Scientist: The target is a PqqD family protein from Pseudomonadota: MIRFDVDGKRFVSDPLDGETIVMDTVSGRLFLLEQGAAVLWDSITRGAGRDALIAAVQSRGGAVREAQDFLDRLLALGLASEAAVDDATELPDTTGQWPADLGSFLLTQYDDMTSIITMDPIHDIDPQRGWPFDGRD

The starting minibinder is: SREKALRIMGRLADRLIDLVREEEDEEEKERDAKRASHVAHLLFEDFREAVEGDEEAIEEAEEIYDAFQYRLYEALNQ

This is the structural model for those sequences.
């Protein structure tokens, strides 16, 4: 069985307005996780496994291929790694708080603050309108 | 938006302080603090460059950075 592992001292993250900002404390590089990506990231930091996450995405009618691509992208960027664990090991159930609609699995890398400052104001939308929000102010 | 970037800086500063506070080993805590100080400086300087000429935005970022430096000092001396 495969579980994810994240170096919590290197990669610090914080939810913000229904999104998650991740910072690599070694380089200062920032990553924005939106919609399903933020949901999967939260589960990963709680010790979830790949197979359970993909099964949960599938059971909710989510875009399994996009979720797999996102997880592979996290590994390629070094934000997470995979560890094999004994099949008898019980992994935490992290999907109970998932929203009904996961949307897309969006990951954006920012090399500087200029990119963040010029972000589309629609992305700063009112979280009271639900998540993910489609930009109707 | 500038306001979103300032919020991001403030929240990430909080997370960096939490990391330093949570570490119980003094050598690791000092290492964590040095890393935190370095990356906070990178974020502040990058922000300052990005908003060059906007004295109000720079002042707000400086308040966040100054507060962070004080909080980092406190975390090391607990």

Every structure and binding outcome here is predicted, not measured.

The first variant is Arg2Lys/Asp46Phe. Binder Arg2 grazes target Ile117, while Asp46 rests against target Asp112 and Met113, hydrogen-bonding to the latter's backbone. What happens?

Colleague: It ranks far worse than the start, with no reliable pose. Phenylalanine's side chain cannot make that hydrogen bond, which may contribute.

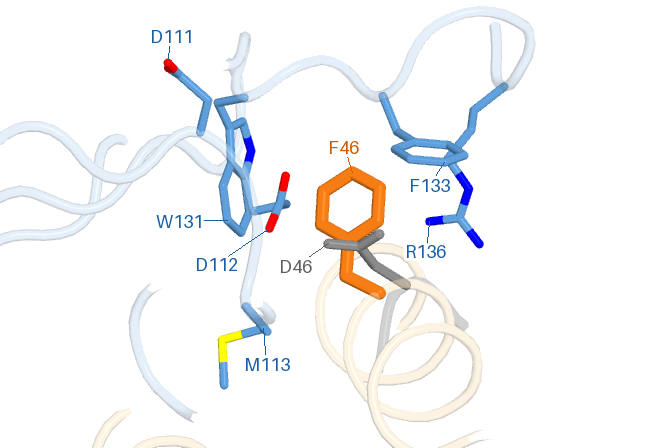
Asp46Phe near target Asp112 and Met113, with the old side chain gray, the new one orange and target residues blue. In every panel, a dashed line is a polar contact in that particular model; some don't hold up in repeat predictions, and the text doesn't count them.

Scientist: What about Arg15Gln/Arg35Glu? Binder Arg15 forms a salt bridge with target Asp14, and Arg35 leans on target Thr25.

Colleague: The predicted effect is strongly negative. Gln15 touches target Val12 and hydrogen-bonds to Asp14, while Glu35 has no steady partner. Losing the charge pair or the Thr25 contact could be responsible.

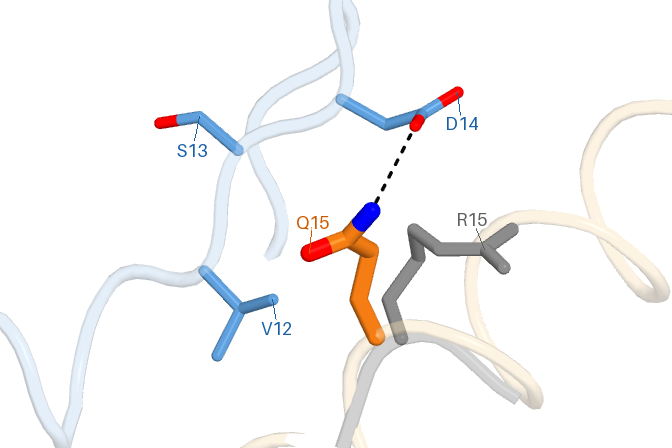
Arg15Gln beside target Val12, Ser13 and Asp14.

Scientist: In Arg11Gly/Phe47Tyr, the arginine bridges to target Asp14, touches Leu16 and hydrogen-bonds to Pro15's backbone. The phenylalanine lies against target Met113 and Ile117.

Colleague: This ranks better and becomes the current lead, carrying both mutations forward. Gly11 only brushes target Asp14, Tyr47 keeps both hydrophobic contacts, and binder Arg15 reaches target Val12. Removing one arginine may give its neighbor room, but neither mutation is isolated.

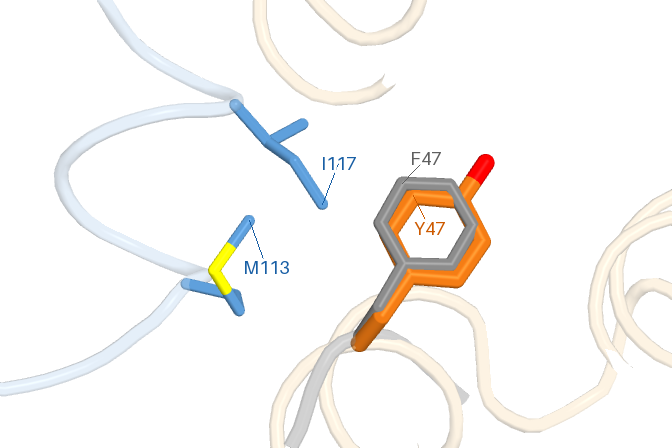
Phe47Tyr beside target Met113 and Ile117.

Scientist: How does Glu22Asn/Arg35Met fare? Binder Glu22 has no steady contact, and Arg35 starts out on target Thr25.

Colleague: Far worse than the current lead. The binder cannot be placed confidently, so contacts offer no explanation.

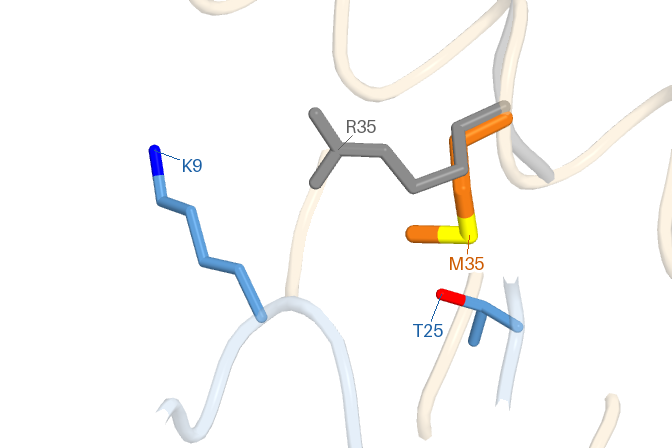
Arg35Met, overlaid on the lead's pose, near target Lys9 and Thr25.

Scientist: Arg7Tyr/Asp32Gln changes two salt-bridging residues: Arg7 pairs with target Asp17, and Asp32 with target Lys9.

Colleague: It is predicted to destabilize the complex greatly. Tyr7 retains a contact with target Leu16, and Gln32 just skims Lys9. Both bridges disappear, suggesting that neutral side chains cannot replace these charges.

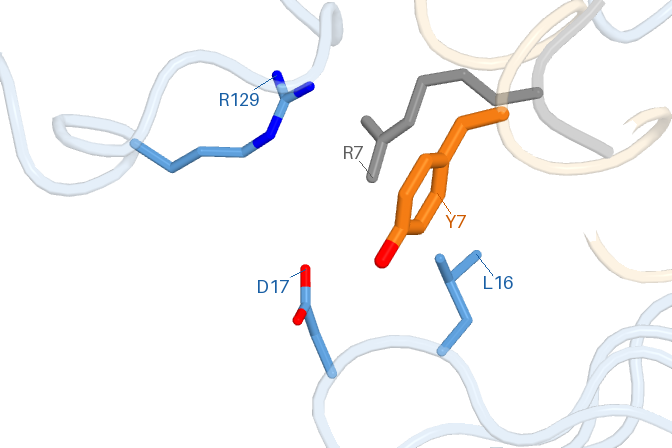
Arg7Tyr near target Leu16, Asp17 and Arg129.

Scientist: And Glu28Tyr/Ala50Lys, in the binder's second helix? Glu28 grazes target Lys9, while Ala50 sits against target Met113 and Thr114.

Colleague: That is expected to hurt badly. Tyr28 finds no partner, and Lys50 keeps only Thr114. The pose shifts, and binder Ser1 loses its backbone hydrogen bonds to target Ile116 and Ile117. Lysine may be too long for alanine's space.

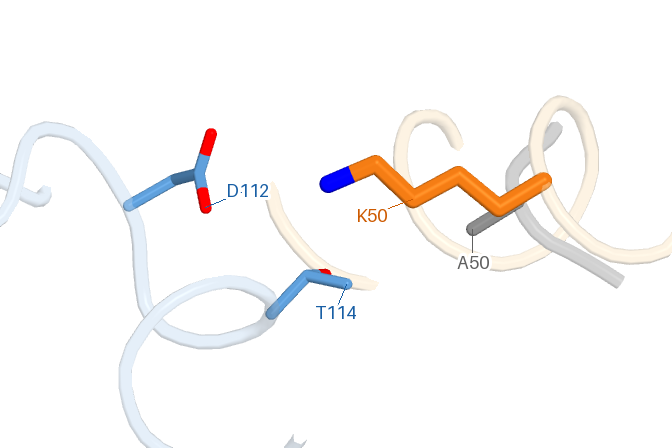
Ala50Lys near target Asp112 and Thr114, with the old binder overlaid on the new pose.

Scientist: Gly11Arg/Arg35Leu puts arginine back where glycine brushes target Asp14, and replaces the arginine near target Thr25.

Colleague: It ranks far worse, without a dependable pose. Three different replacements of binder Arg35 now accompany large setbacks, hinting that it matters, although each comes with another mutation.

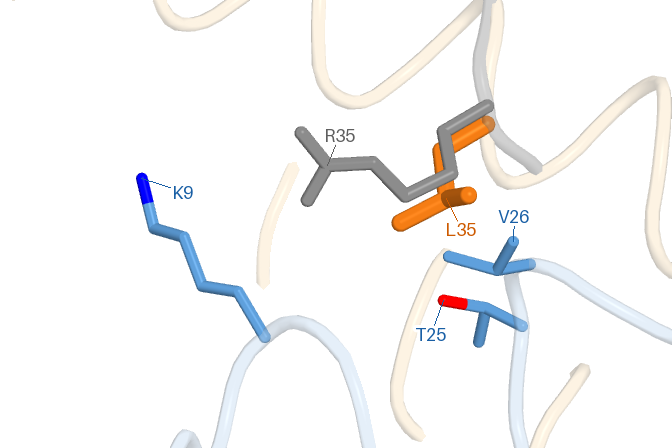
Arg35Leu, overlaid on the lead's pose, near target Lys9, Thr25 and Val26.

Scientist: Consider Lys4Arg/Val39Tyr. Binder Lys4 pairs with target Glu19, touches Leu16, Met119 and Asp124, and hydrogen-bonds to His123's backbone. Binder Val39 rests on target Met23 and Thr25.

Colleague: The predicted effect is large and negative. Arg4 keeps only the salt bridge. Tyr39 adds a hydrogen bond to Thr25's backbone, but binder Tyr47 and Ala50 lose contacts. The larger side chains may disturb the wider fit.

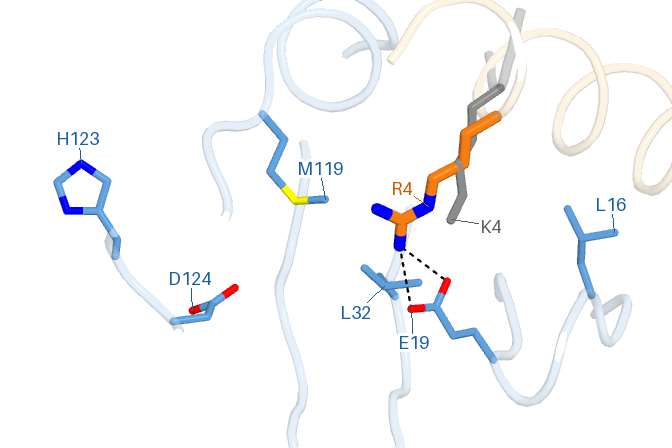
Lys4Arg among target Leu16, Glu19, Met119, His123 and Asp124.

Scientist: What of Glu28Arg/Asp32Ala? Both binder acids face target Lys9, Glu28 loosely and Asp32 through a salt bridge.

Colleague: This pair ranks far worse. Ala32 loses contact, and Arg28 brings a positive charge close to that lysine, probably turning attraction into repulsion.

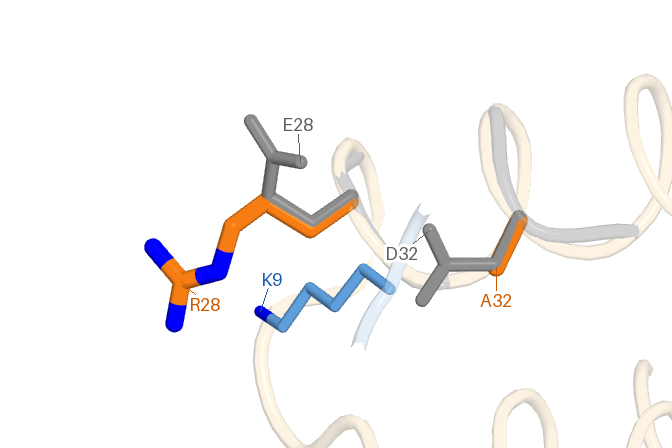
Glu28Arg/Asp32Ala near target Lys9, with the old binder overlaid on the new pose.

Scientist: Leu19Phe/Glu28Arg repeats that charge reversal and enlarges a leucine that lightly touches target Gly8, Lys9 and Val12.

Colleague: It is expected to hurt greatly, and no trustworthy pose emerges. Crowding by the ring and repulsion from target Lys9 are both plausible.

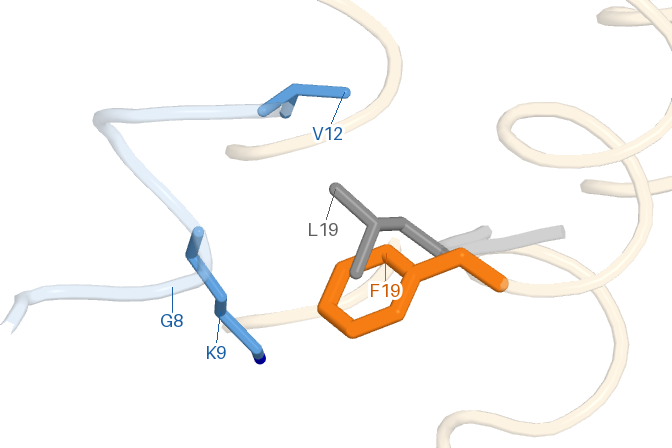
Leu19Phe, overlaid on the lead's pose, near target Gly8, Lys9 and Val12.

Scientist: With Leu16Asn/Asp46Ser, the old residues contact target Met23 and Met113, respectively. How does it rank?

Colleague: Far worse. Asn16 touches target Val12 instead, while Ser46 stays against Met113 and hydrogen-bonds to its backbone. A polar amide may suit the hydrophobic patch poorly, though losing aspartate could also matter.

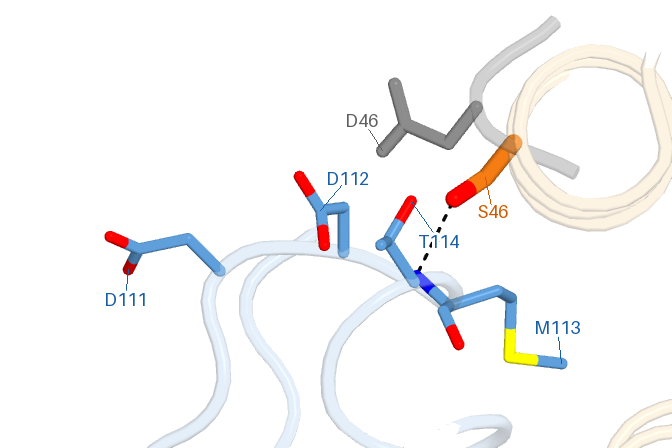
Asp46Ser beside target Asp112, Met113 and Thr114.

Scientist: In Arg2His/Ile8Glu, the arginine grazes target Ile117, and the isoleucine nestles against target Ile21 and Ile116.

Colleague: The prediction is a much less stable complex, with no reliable placement. Burying a carboxylate among hydrophobic side chains is the likely cost.

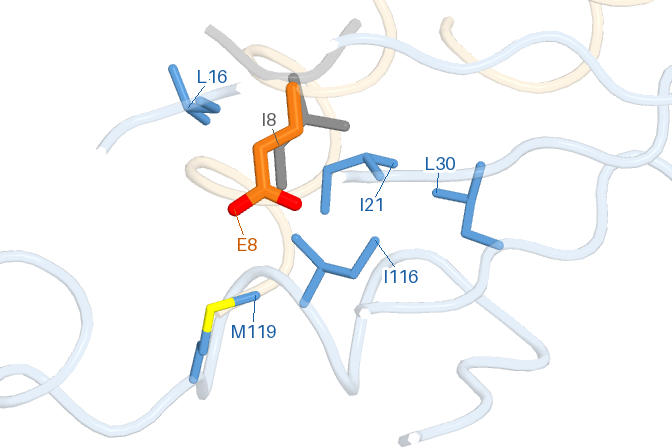
Ile8Glu, overlaid on the lead's pose, among target Leu16, Ile21 and Ile116.

Scientist: And Arg15Asn/Ala50Met? Binder Arg15 touches target Val12 and pairs with Asp14, while Ala50 meets target Met113 and Thr114.

Colleague: It ranks far worse. Asn15 trades the salt bridge for a hydrogen bond to target Ser13's backbone, and Met50 moves onto target Ile117. The pose shifts and binder Ser1 loses its backbone bonds, as with Lys50, suggesting limited room at position 50.

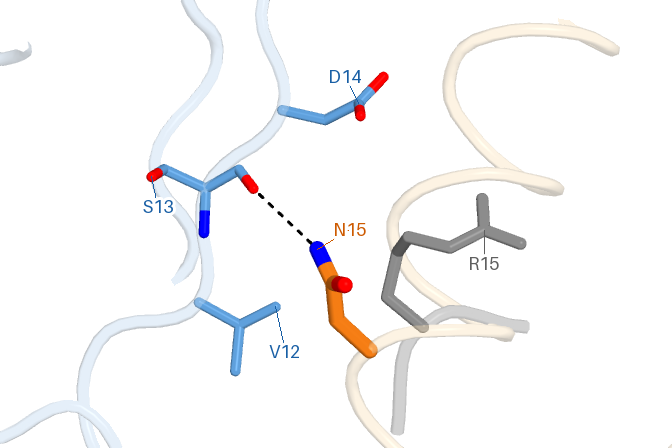
Arg15Asn beside target Val12, Ser13 and Asp14.

Scientist: Gly11Thr/Glu28Gln alters two glancing contacts, with target Asp14 and Lys9 respectively.

Colleague: The predicted effect is negative. Gln28 still skims Lys9. Thr11 hydrogen-bonds to Asp14, but binder Arg15 loses its salt bridge there, so the two may compete.

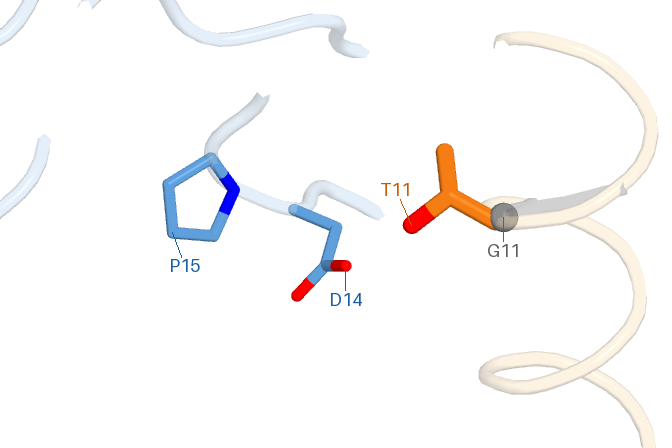
Gly11Thr beside target Asp14 and Pro15.

Scientist: What about Arg2Lys/Val39Gly? Binder Arg2 brushes target Ile117, and Val39 lies on target Met23 and Thr25.

Colleague: The ranking is essentially unchanged, so the current lead stays. Both new residues lightly touch the old partners, while binder Leu16 and Leu19 gain target Val12, and Arg35 gains target Lys9. Those contacts may offset the lost valine packing. This also points toward Asp46Phe as the first variant's problem.

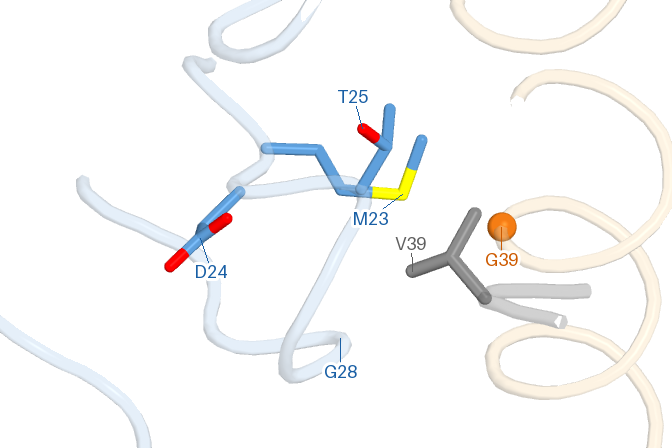
Val39Gly near target Met23, Thr25 and Gly28.

Scientist: Glu28Ile/Val39Tyr replaces the acid near target Lys9 and that same valine on target Met23 and Thr25.

Colleague: It is predicted to be strongly destabilizing. Ile28 has no steady contact, and Tyr39 leaves Met23, hydrogen-bonding to the backbones of target Val26 and Gly28. The pose shifts, and binder Asp32 loses its salt bridge. Both Tyr39 variants suggest that added hydrogen bonds cannot compensate for bulk here.

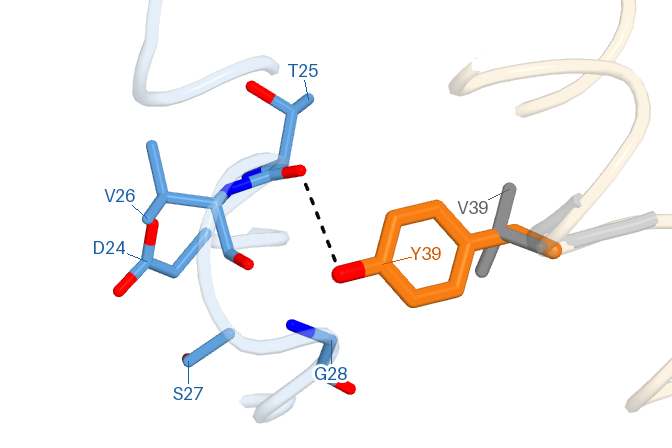
Val39Tyr near target Thr25, Val26 and Gly28, with the old binder overlaid on the new pose.

Scientist: And Val39Ala/Ile58Val? The valine again starts on target Met23 and Thr25, while Ile58, in the binder's third helix, has no steady target contact.

Colleague: This ranks better and becomes the current lead. Ala39 keeps both contacts, and Val58 makes none. Binder Arg35, Leu42 and Leu43 gain target Lys9, Gly28 and Leu30, respectively, though Leu12 loses target Ile21 and binder Leu16 loses target Met23. Alanine may let the second helix settle closer, but Val58 could contribute indirectly.

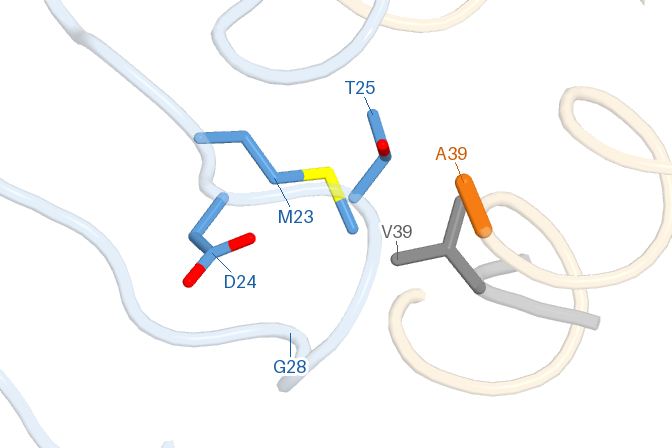
Val39Ala near target Met23, Thr25 and Gly28.

Scientist: Which design is best overall?

Colleague: Arg11Gly/Val39Ala/Phe47Tyr/Ile58Val, which ranks far better than the start and has a confidently predicted interface: SREKALRIMGGLADRLIDLVREEEDEEEKERDAKRASHAAHLLFEDYREAVEGDEEAVEEAEEIYDAFQYRLYEALNQ

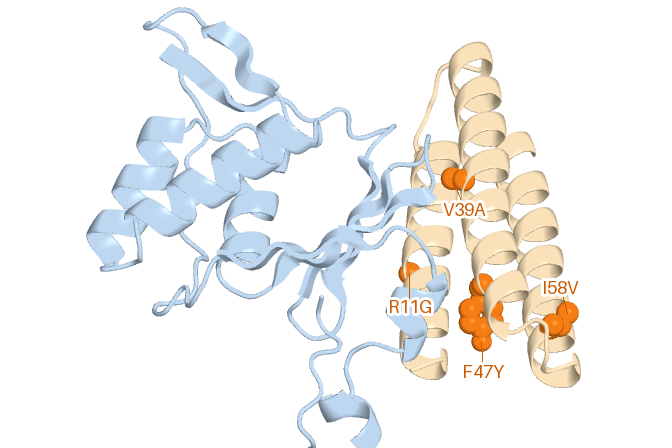
The final complex, with the target pale blue, the binder pale orange and mutated side chains as orange spheres.

Scientist: So what does this target want from a binder?

Colleague: The predictions favor a hydrophobic face spanning two helices. On the first, binder Ile8 meets target Leu16, Ile21 and Ile116, and binder Leu12 meets target Val12 and Met23. On the second, Leu43 covers target Met23 and Leu30, and aromatic Tyr47 covers target Met113 and Ile117.

Around that face, they favor complementary charges: binder Lys4 and Arg7 for target Glu19 and Asp17, and binder Glu23, Glu28 and Asp32 for target Lys9. Binder Ser1 and Asp46 hydrogen-bond to the target's backbone. Binder Arg15 and Arg35 appear worth keeping, although neither forms a salt bridge in the final model.

Small residues are favored at binder positions 11, 39 and 50. The predictions discourage bulk there, charge at position 8, positive charge at 28, and removing the Lys9 salt bridge from position 32. Because the mutations come in pairs, each single-position preference remains an inference.